# Editing an antibody Fv against dihydroneopterin triphosphate diphosphatase

Target, dihydroneopterin triphosphate diphosphatase from Pseudomonadota: MLVVVYSVTQEVLCLLRTDYPDFWQSVTGSLLEGERPQEAALRELYEETGLCEADGTLVDCQHSAYFAIYPQWLHRYAPGVTTNLEHVFCFVMRTPQHICISHEHTKYCWLPKEEAIRIMASPSNQSAIKNFVK

Starting Fv, numbered sequentially along each chain: VH: QVQLVQSGAEVKKPGSSVKVSCKASGGTSSFYPISWVRQAPGQGLEYLGYIYLNSGVANYNEKFKGRVTITADKSTSTAYMELSSLRSEDTAVYYCARTPPKYSGDDDEEEVWGQGTMVTVSS VL: DVVMTQSPLSLPVTLGQPASISCRSSQSLLHRNGITYLNWFQQRPGQSPRRLIYKVSNRDSGVPDRFSGSGSGTDFTLKISRVEAEDVGVYYCMQELDFPPTFGQGTKLEIK

Predicted structure:
């Protein structure tokens, strides 16, 4: 799933991955066994950023898309899997805030919508920002 | 390297407005906003707001919201700060600065400041 | 807004002697991410401000090692181990925990 975190002034949270150079992204992660997409979105949001529902509002964008798994991460999926389904959520905050990144990321920043689109590595992440950041 | 050059000093009457420019030149990251800070004579520094040059997205210190307007001209890499309904307490040096994006974990980047623009408000 | 209070406001110092400037914030500057968002700026006479220290104790590039920052929570200190003539100016603490960033009143360092 994908959680696009943004403020009402259209500043988007961007996270730089530890495991690949220059790979900027929104909050991402897989569902745990028996977990609903909304539960996974809130869990990953908290794990990666320390943000929770006291800090903003989670919105289901009611959008899902398949993405191609990058070759360097294929080993994290079952044999023969080359695409995965991505559910899109938004987390809307009144203002940008400092966050608590996990070891999965080395840097974070808040950027205006168009700048965030430019730096995001994944086309599906870019499209989600373009279509759902209001 | 990055340089910020501001417009020249201005003398204004109370009730009027002033628009100060800040032109960025040299190698610049389009990620980094331009901040505006002022300093009244013999006094401390006061933050006004910031703008991203490419998108024109701006945010303001609530204290000045309604009187300050920060804009950008992407084609000339220039930020502008306009302050309206001027009063004598608005007499100050106005600085622009290129700073890391607000609320970012990337504070180790270079800050660059303009030379300052003196704005004097008197009758 | 977070209020930043400096002391002393005027600091005459003999060349070669240490100097110490205190800064207190109206609330803790420690974020739950473990980072404290307190900076120090120097403004030499007739010049623009220059950031010296970020996140309490990290010197910016080109800042001499005689400058050091310390503190936690609401109480912070900038120290100059041996004051040089070029250190004359006004020093400001500044918080970046909450928007808008806010500055202390400044401490004017002078050579006596």
């Amino acid at each position: 799933m994908l959680v696009v975190v943004y403020s009402v002034t259209q500043e988007v949270l961007c996270l730089l991955r530890t495991d690949y150079p220059d790979f900027w992204q929104s909050v991402t992660g897989s569902l745990l066994e028996g977990e609903r997409p909304q539960e996974a979105a809130l869990r990953e949001l908290y794990e990666e950023t320390g943000l929770c529902e006291a800090d903003g509002t989670l919105v289901d964008c009611q959008h899902s898309a398949y993405f191609a798994i990058y070759p360097q991460w294929l080993h994290r999926y079952a044999p023969g899997v080359t695409t995965n389904l991505e559910h899109v959520f938004c987390f809307v905050m009144r203002t940008p805030q400092h966050i608590c990144i996990s070891h999965e990321h080395t840097k974070y920043c808040w950027l205006p919508k168009e700048e965030a689109i430019r730096i995001m590595a994944s086309p599906s992440n870019q499209s989600a920002i373009k279509n759902f950041v209001k | 390297q990055v340089q910020l050059v501001q417009s020249g000093a201005e003398v204004k009457k109370p009730g009027s407005s002033v628009k100060v420019s800040c032109k960025a030149s040299g190698g610049t990251s389009s990620f980094y906003p331009i901040s505006w800070v002022r300093q009244a004579p013999g006094q401390g520094l006061e933050y006004l707001g910031y703008i991203y040059l490419n998108s024109g997205v701006a945010n303001y210190n609530e204290k000045f919201k309604g009187r300050v307007t920060i804009t950008a001209d992407k084609s000339t890499s220039t930020a502008y700060m306009e302050l309206s309904s001027l009063r004598s307490e608005d007499t100050a040096v106005y600085y622009c600065a290129r700073t890391p994006p607000k609320y970012s974990g990337d504070d180790d980047e270079e800050e660059v400041w303009g030379q300052g623009t003196m704005v004097t408000v008197s009758s | 807004d977070v209020v930043m209070t400096q002391s002393p406001l005027s600091l005459p110092v003999t060349l070669g002697q240490p100097a110490s400037i205190s800064c207190r914030s109206s609330q803790s500057l420690l974020h739950r991410n473990g980072i404290t968002y307190l900076n120090w700026f120097q403004q030499r006479p007739g010049q623009s401000p220059r950031r010296l220290i970020y996140k309490v104790s990290n010197r910016d590039s080109g800042v001499p090692d005689r400058f050091s920052g310390s503190g936690s929570g609401t109480d912070f200190t900038l120290k100059i181990s041996r004051v040089e003539a070029e250190d004359v100016g006004v020093y400001y603490c500044m918080q970046e925990l909450d928007f808008p960033p806010t500055f202390g009143q400044g401490t004017k360092l002078e050579i006596k």

All structures and binding outcomes here were computed, and none was measured.

## CDR-H2 and CDR-L3

Design 1, heavy S55V, left predicted binding about the same. Serine at this CDR-H2 position rested against target P112, and valine did likewise. Nearby, heavy V57 reached target T9, while light Y37 lost its hydrogen bond to target Y108. In this pose, the site appeared to accept either small side chain. The starting Fv remained the incumbent.

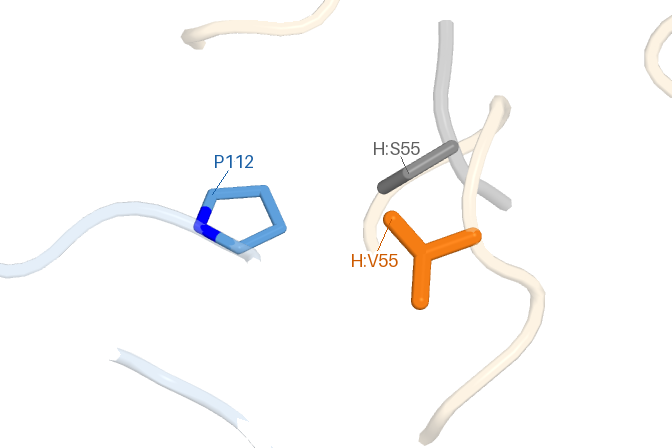
Heavy S55V beside target P112, with the old side chain gray, the new one orange and target residues blue. In every panel, a dashed line is a polar contact in that particular model; the text follows the consensus of the predictions, so the two can differ.

With heavy N54E, design 2, the modelled interface held steady. Asparagine had hydrogen-bonded to target E115, whereas glutamate, a poor partner for another acid, found no lasting contact. At target E11, a hydrogen bond from heavy Y52 replaced one from heavy N59. The bond to target E115 seemed dispensable, but the edit brought no advantage and was dropped.

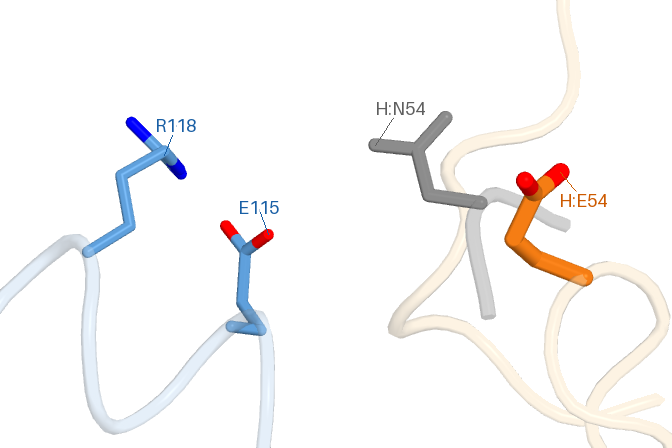
Heavy N54E with target E115 and R118.

Design 3 carried light F99Y and was predicted to improve binding. Neither ring at this CDR-L3 position made a steady contact with the target, and elsewhere heavy N59 lost its hydrogen bond to target E11. The contacts did not explain the gain. This design became the incumbent.

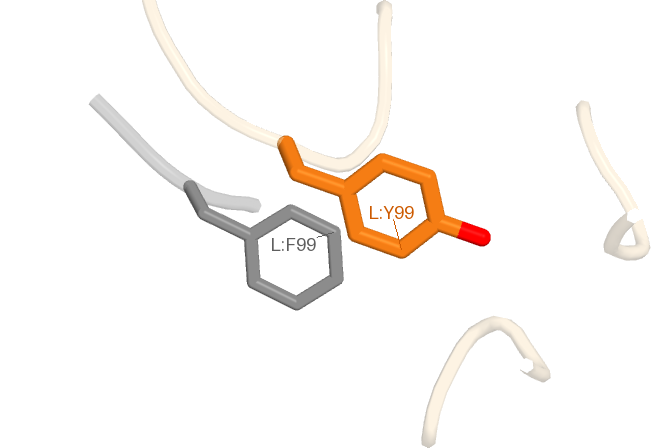
Light F99Y, with no target residue near enough to draw.

## CDR-H3 and the light-chain loops

Design 4 combined heavy G105L + heavy D108Q + light Y37I + light L97N, and predicted binding was essentially unchanged. In CDR-H3, leucine kept glycine's backbone hydrogen bond with target Y108 and added packing against it. Glutamine hydrogen-bonded to target K107, which aspartate had only grazed.

In CDR-L1, isoleucine gave up tyrosine's hydrogen bonds to target H98 and Y108. In CDR-L3, light N97 stayed as marginal as the leucine before it, and the backbone of light E96 lost its bond to target H98. Heavy-chain gains may have offset light-chain losses. None of the edits was kept.

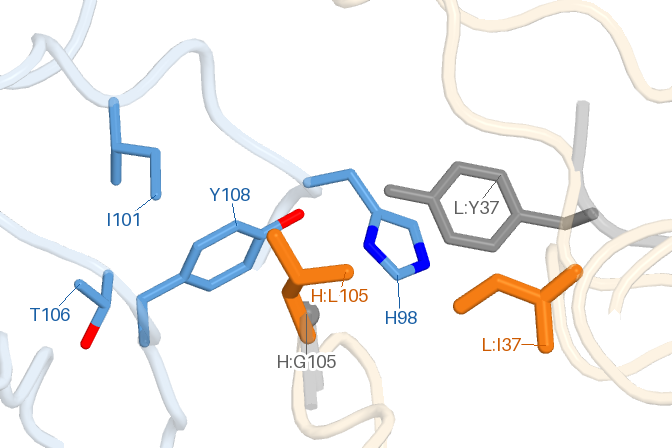
Heavy G105L + light Y37I with target H98, I101, T106 and Y108.

Light Y37T, design 5, was predicted to impair binding. Tyrosine had laid its ring against target H98 and hydrogen-bonded to both that residue and target Y108. Threonine also has a hydroxyl, but was probably too short to deliver it, and made no stable contact. The pose shifted, and heavy Y103 came away from target Q97 and H98. Unlike design 4, this one had no accompanying edits that might compensate. The incumbent kept its tyrosine.

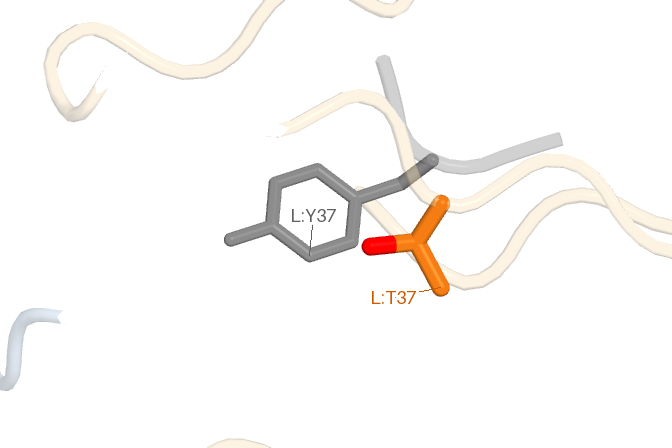
Light Y37T, with the old binder laid onto the new pose and no target residue close enough to show.

In design 6, light R32S, the modelled interface improved. In the incumbent, this CDR-L1 arginine had formed a salt bridge with target D55 and leaned on target C100. Serine only brushed target T95 and Q97, and the Fv settled differently: heavy F31 reached target W24, and heavy N54 lay against target E115 and R118, while heavy Y103 left target Q97 and H98. The benefit plausibly came from this repositioning, since serine itself contributed little contact. The new incumbent carried light R32S + light F99Y.

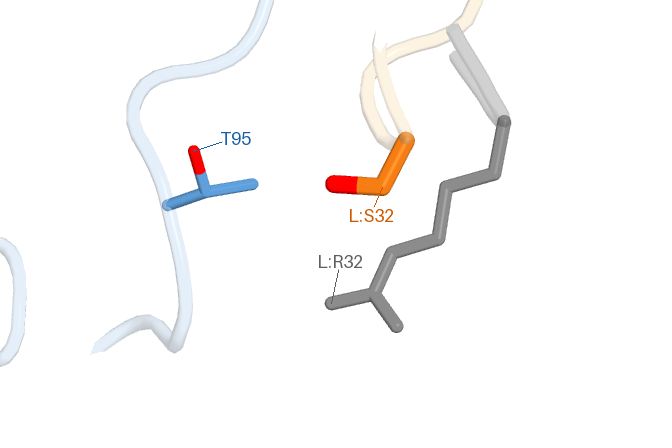
Light R32S near target T95, with the old binder superposed on the new pose.

## The heavy chain along the target helix

Design 7 introduced heavy S29R + heavy N54S + heavy S55D + heavy P101L, and the modelled interface deteriorated sharply. Heavy N54 and S55 had both hydrogen-bonded to E115 in a target helix, heavy P101 had touched target L111, and heavy S29 had no regular partner. The variant could not be placed reliably, so its contacts were unknown. Aspartate beside target E114 and E115 may have been repelled, but no single edit could be blamed. All were discarded.

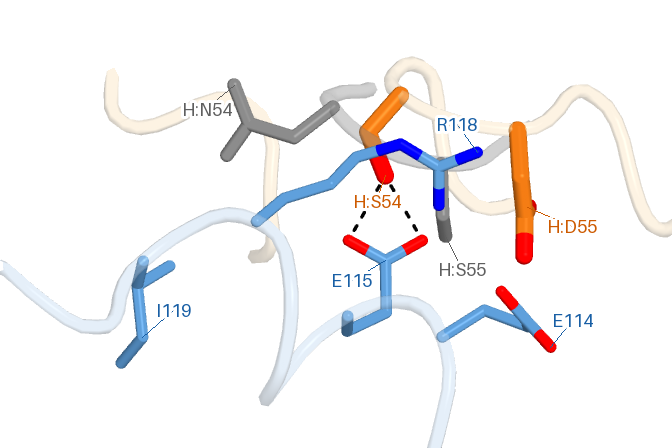
Heavy S55D + heavy N54S with target E114, E115, R118 and I119.

Heavy V57Y, design 8, made no appreciable difference to predicted binding. Valine had touched target E114, and the larger tyrosine spanned both that residue and target P112. Light H31 gained a hydrogen bond to target T95 as light N33 lost one to the backbone of target P96. The wider CDR-H2 contact apparently added little in this pose, and the incumbent stood.

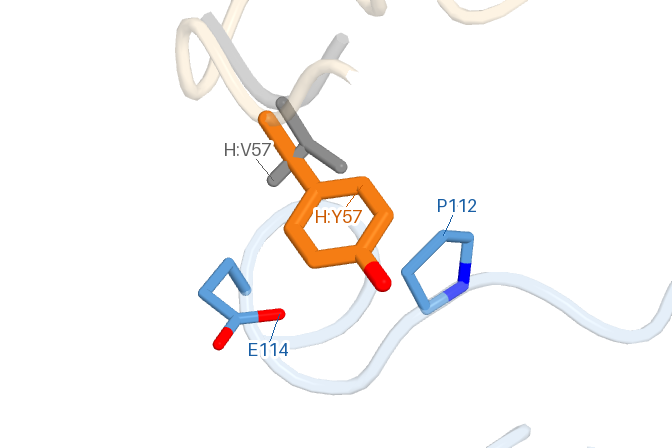
Heavy V57Y with target P112 and E114.

Design 9, heavy S55R, was predicted to impair binding severely. Serine had nestled against target E114 and E115, bonding to the latter through both backbone and side chain. Arginine offered a complementary charge, yet no dependable pose emerged. Its bulk probably outweighed any attraction at such close quarters, and the edit was rejected.

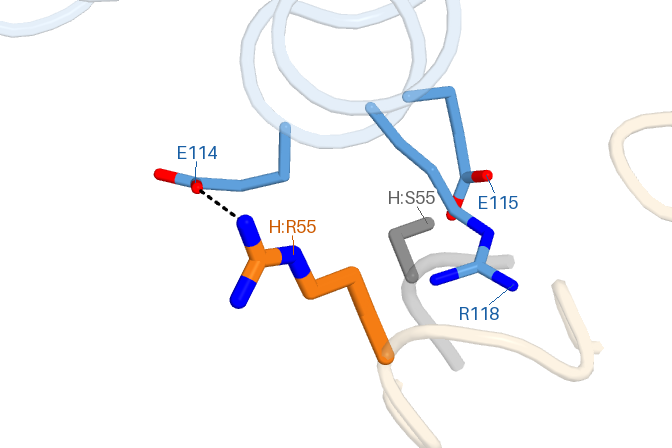
Heavy S55R with target E114, E115 and R118.

For design 10, heavy Y52F, the modelled interface was about as good as the incumbent's. The CDR-H2 tyrosine had lain against target P112 and E115. Phenylalanine preserved both contacts and also touched target L111, suggesting that the ring mattered more than the hydroxyl here. The edit was not carried forward.

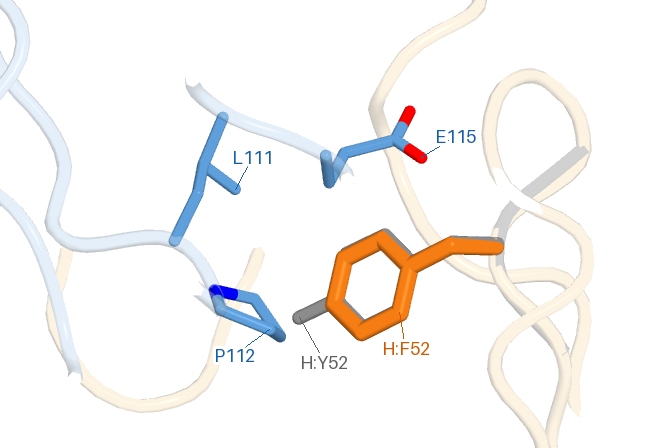
Heavy Y52F with target L111, P112 and E115.

Design 11 made the edit heavy S55P, and the modelled interface deteriorated greatly. No trustworthy pose remained. Proline has neither a hydroxyl nor a backbone NH, so it probably could not reproduce serine's hydrogen bonds to target E115, and its ring may also have distorted the loop. Valine had been tolerated in design 1, but in a pose where serine was not making those bonds. Serine stayed.

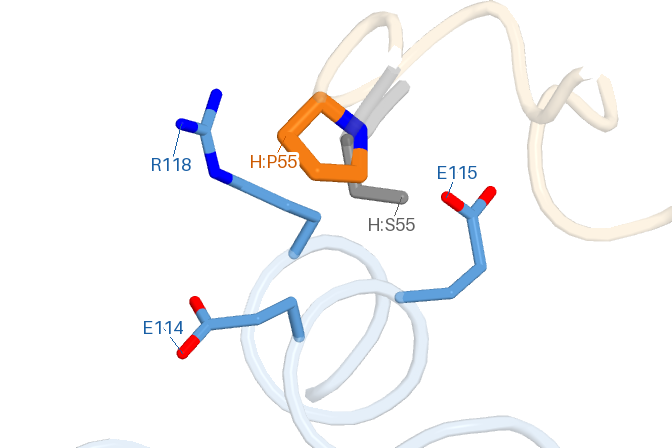
Heavy S55P laid onto the earlier design's pose, with target E114, E115 and R118.

## CDR-H1 and the surrounding loops

Design 12, heavy F31W + heavy S55T + heavy G105H + light H31W, was predicted to impair binding by a wide margin. Heavy F31 in CDR-H1 had occupied a largely hydrophobic patch formed by target W24, C109, L111, E115 and I119. Heavy S55 had bonded to target E115, heavy G105 had paired with the backbone of target Y108, and light H31 had touched target T95. Every edit enlarged a contacting residue, making crowding plausible, but there was no reliable pose in which to locate it. The incumbent was retained.

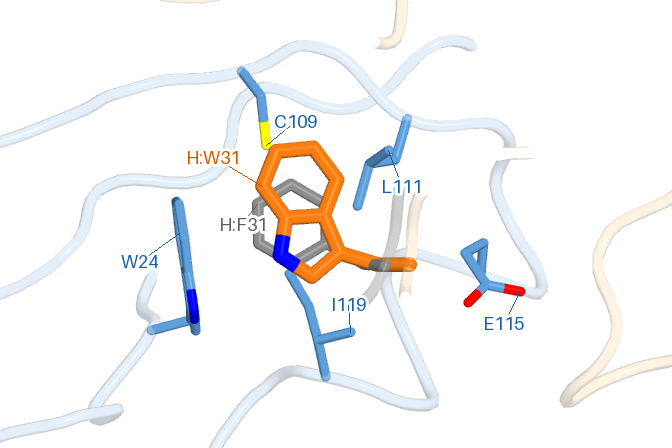
Heavy F31W with target W24, C109, L111, E115 and I119.

With heavy F31K, design 13, the modelled interface deteriorated. Lysine still reached target W24, C109 and L111, but lost phenylalanine's contacts with target E115 and I119. Heavy N54 also stopped packing against target E115. A flexible, charged side chain seemed a poor substitute for a broad nonpolar ring on this patch, even with an acid nearby. The edit was dropped.

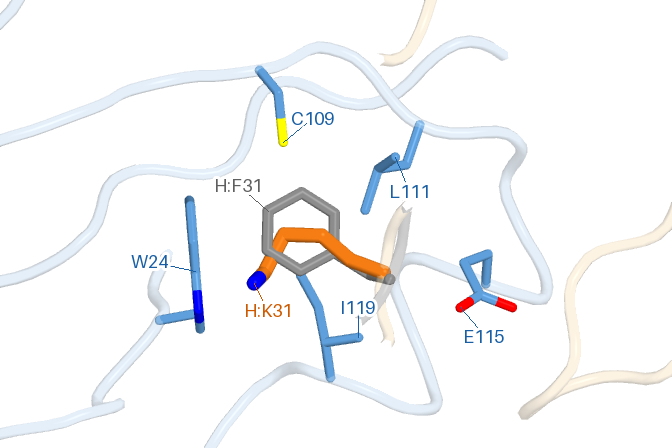
Heavy F31K with target W24, C109, L111, E115 and I119.

Heavy S29N + heavy F31I + heavy S55H + light N33Y made up design 14, which was predicted to impair binding markedly. Heavy S29 had no steady contact to lose. The other edits removed the ring from the hydrophobic patch, put bulk beside target E115, and replaced an asparagine that had bonded to the backbone of target P96. No pose could be assigned with confidence, and the effects could not be separated. The incumbent stood.

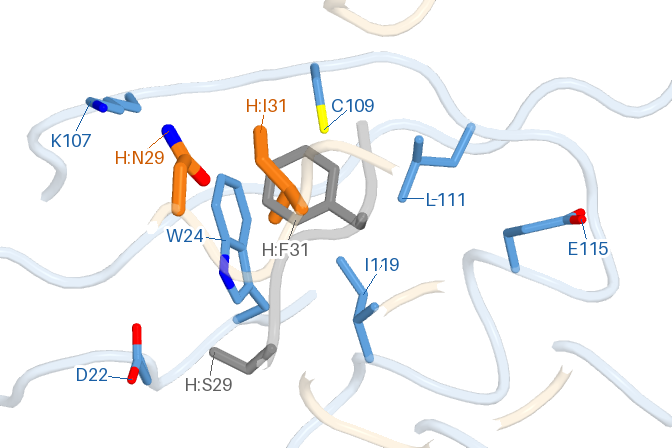
Heavy F31I + heavy S29N with target residues including D22, W24, C109, L111 and I119.

Design 15, heavy G105V, was predicted to impair binding. Valine preserved the backbone hydrogen bond with target Y108 and added packing against target K107 and Y108, while light N33 lost its bond to the backbone of target P96. The local contacts did not account for the decline. A β-branched residue may have strained CDR-H3 in a way that leucine did not in design 4, although that design differed in other respects too. Glycine was kept.

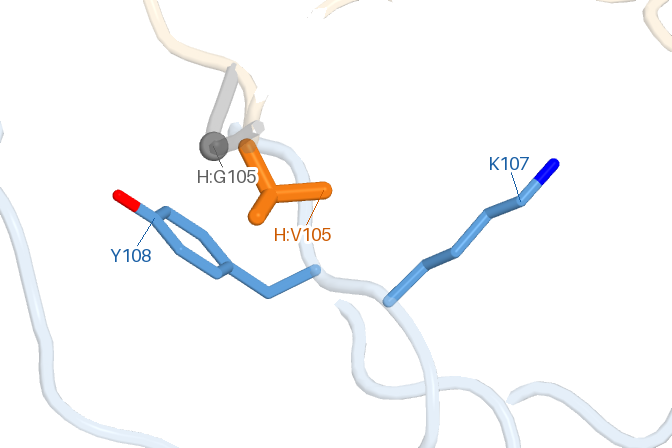
Heavy G105V with target K107 and Y108.

Design 16 combined heavy S29F + heavy V57Y + heavy K102W + light S32R, and the modelled interface improved. The pose shifted again. Where valine had touched target E114, heavy Y57 hydrogen-bonded to target E11 and the backbone of target T9, with its ring against target E11 and P112. The restored light R32 regained the salt bridge with target D55 that serine could not make. Heavy F29, like the serine it replaced, had no steady partner, and heavy W102 only skimmed target W110, where lysine had made no lasting contact.

Elsewhere, heavy Y50 gained a hydrogen bond to target E11, heavy F31 exchanged target W24 and C109 for R118, and heavy N54 lost its bond to target E115. Heavy V57Y alone had been neutral, and removing light R32 had earlier helped, so the value of both probably depended on the pose and the accompanying edits. All four edits were carried forward.

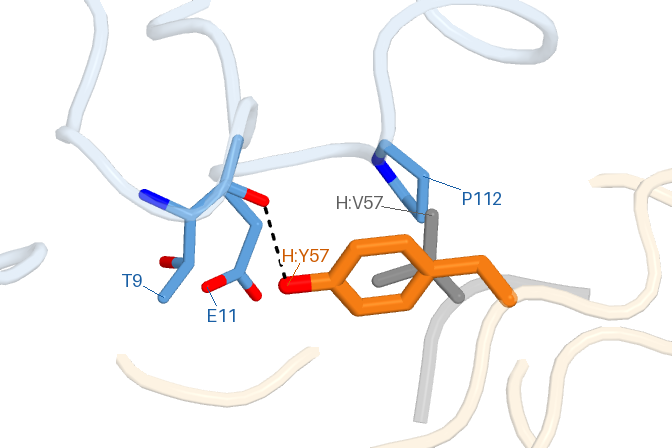
Heavy V57Y with target T9, E11 and P112, the old binder laid onto the new pose.

## The whole interface

Design 16 was the best overall and was predicted to improve binding greatly over the starting Fv. With light R32 restored, its net edits were heavy S29F + heavy V57Y + heavy K102W + light F99Y.

Final sequence: VH: QVQLVQSGAEVKKPGSSVKVSCKASGGTFSFYPISWVRQAPGQGLEYLGYIYLNSGYANYNEKFKGRVTITADKSTSTAYMELSSLRSEDTAVYYCARTPPWYSGDDDEEEVWGQGTMVTVSS VL: DVVMTQSPLSLPVTLGQPASISCRSSQSLLHRNGITYLNWFQQRPGQSPRRLIYKVSNRDSGVPDRFSGSGSGTDFTLKISRVEAEDVGVYYCMQELDYPPTFGQGTKLEIK

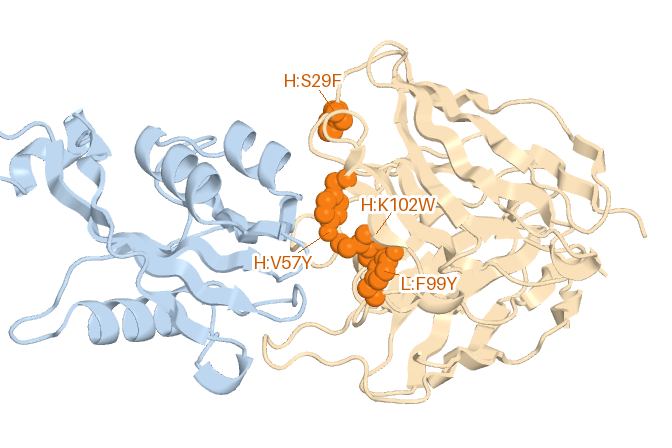
The final complex, with the target pale blue, the binder pale orange and side chains that differ from the start as orange spheres.

The predictions favored aromatic side chains over the target surface around L111, P112 and I119: phenylalanine at heavy 31, and tyrosine or phenylalanine at heavy 52. In the final pose, tyrosines at heavy 50 and 57 supplied hydrogen bonds to target E11, and a small serine at heavy 55 fitted against the helix and bonded to target E115.

Along the target strand, the favored CDR-H3 kept glycine at heavy 105 for backbone pairing with target Y108. Heavy D106 formed a salt bridge with target K107, heavy P101 covered target C109 and L111, and heavy Y103 lay across target P96 to H98. On the light chain, the predictions favored tyrosine at light 37, long enough to bond to target H98 and Y108. Polar light H31 and N33 held the backbone of the target loop, and light R32 paired with target D55, although serine had served well in another pose. Tyrosine at light 99 was preferred without any steady contact.

The predictions disfavored lysine at heavy 31, arginine or proline at heavy 55, valine at heavy 105 and threonine at light 37, as well as enlarging several contacting residues at once. They favored side chains whose size and hydrogen bonding suited the pose, and an opposite charge or extra packing alone was not enough.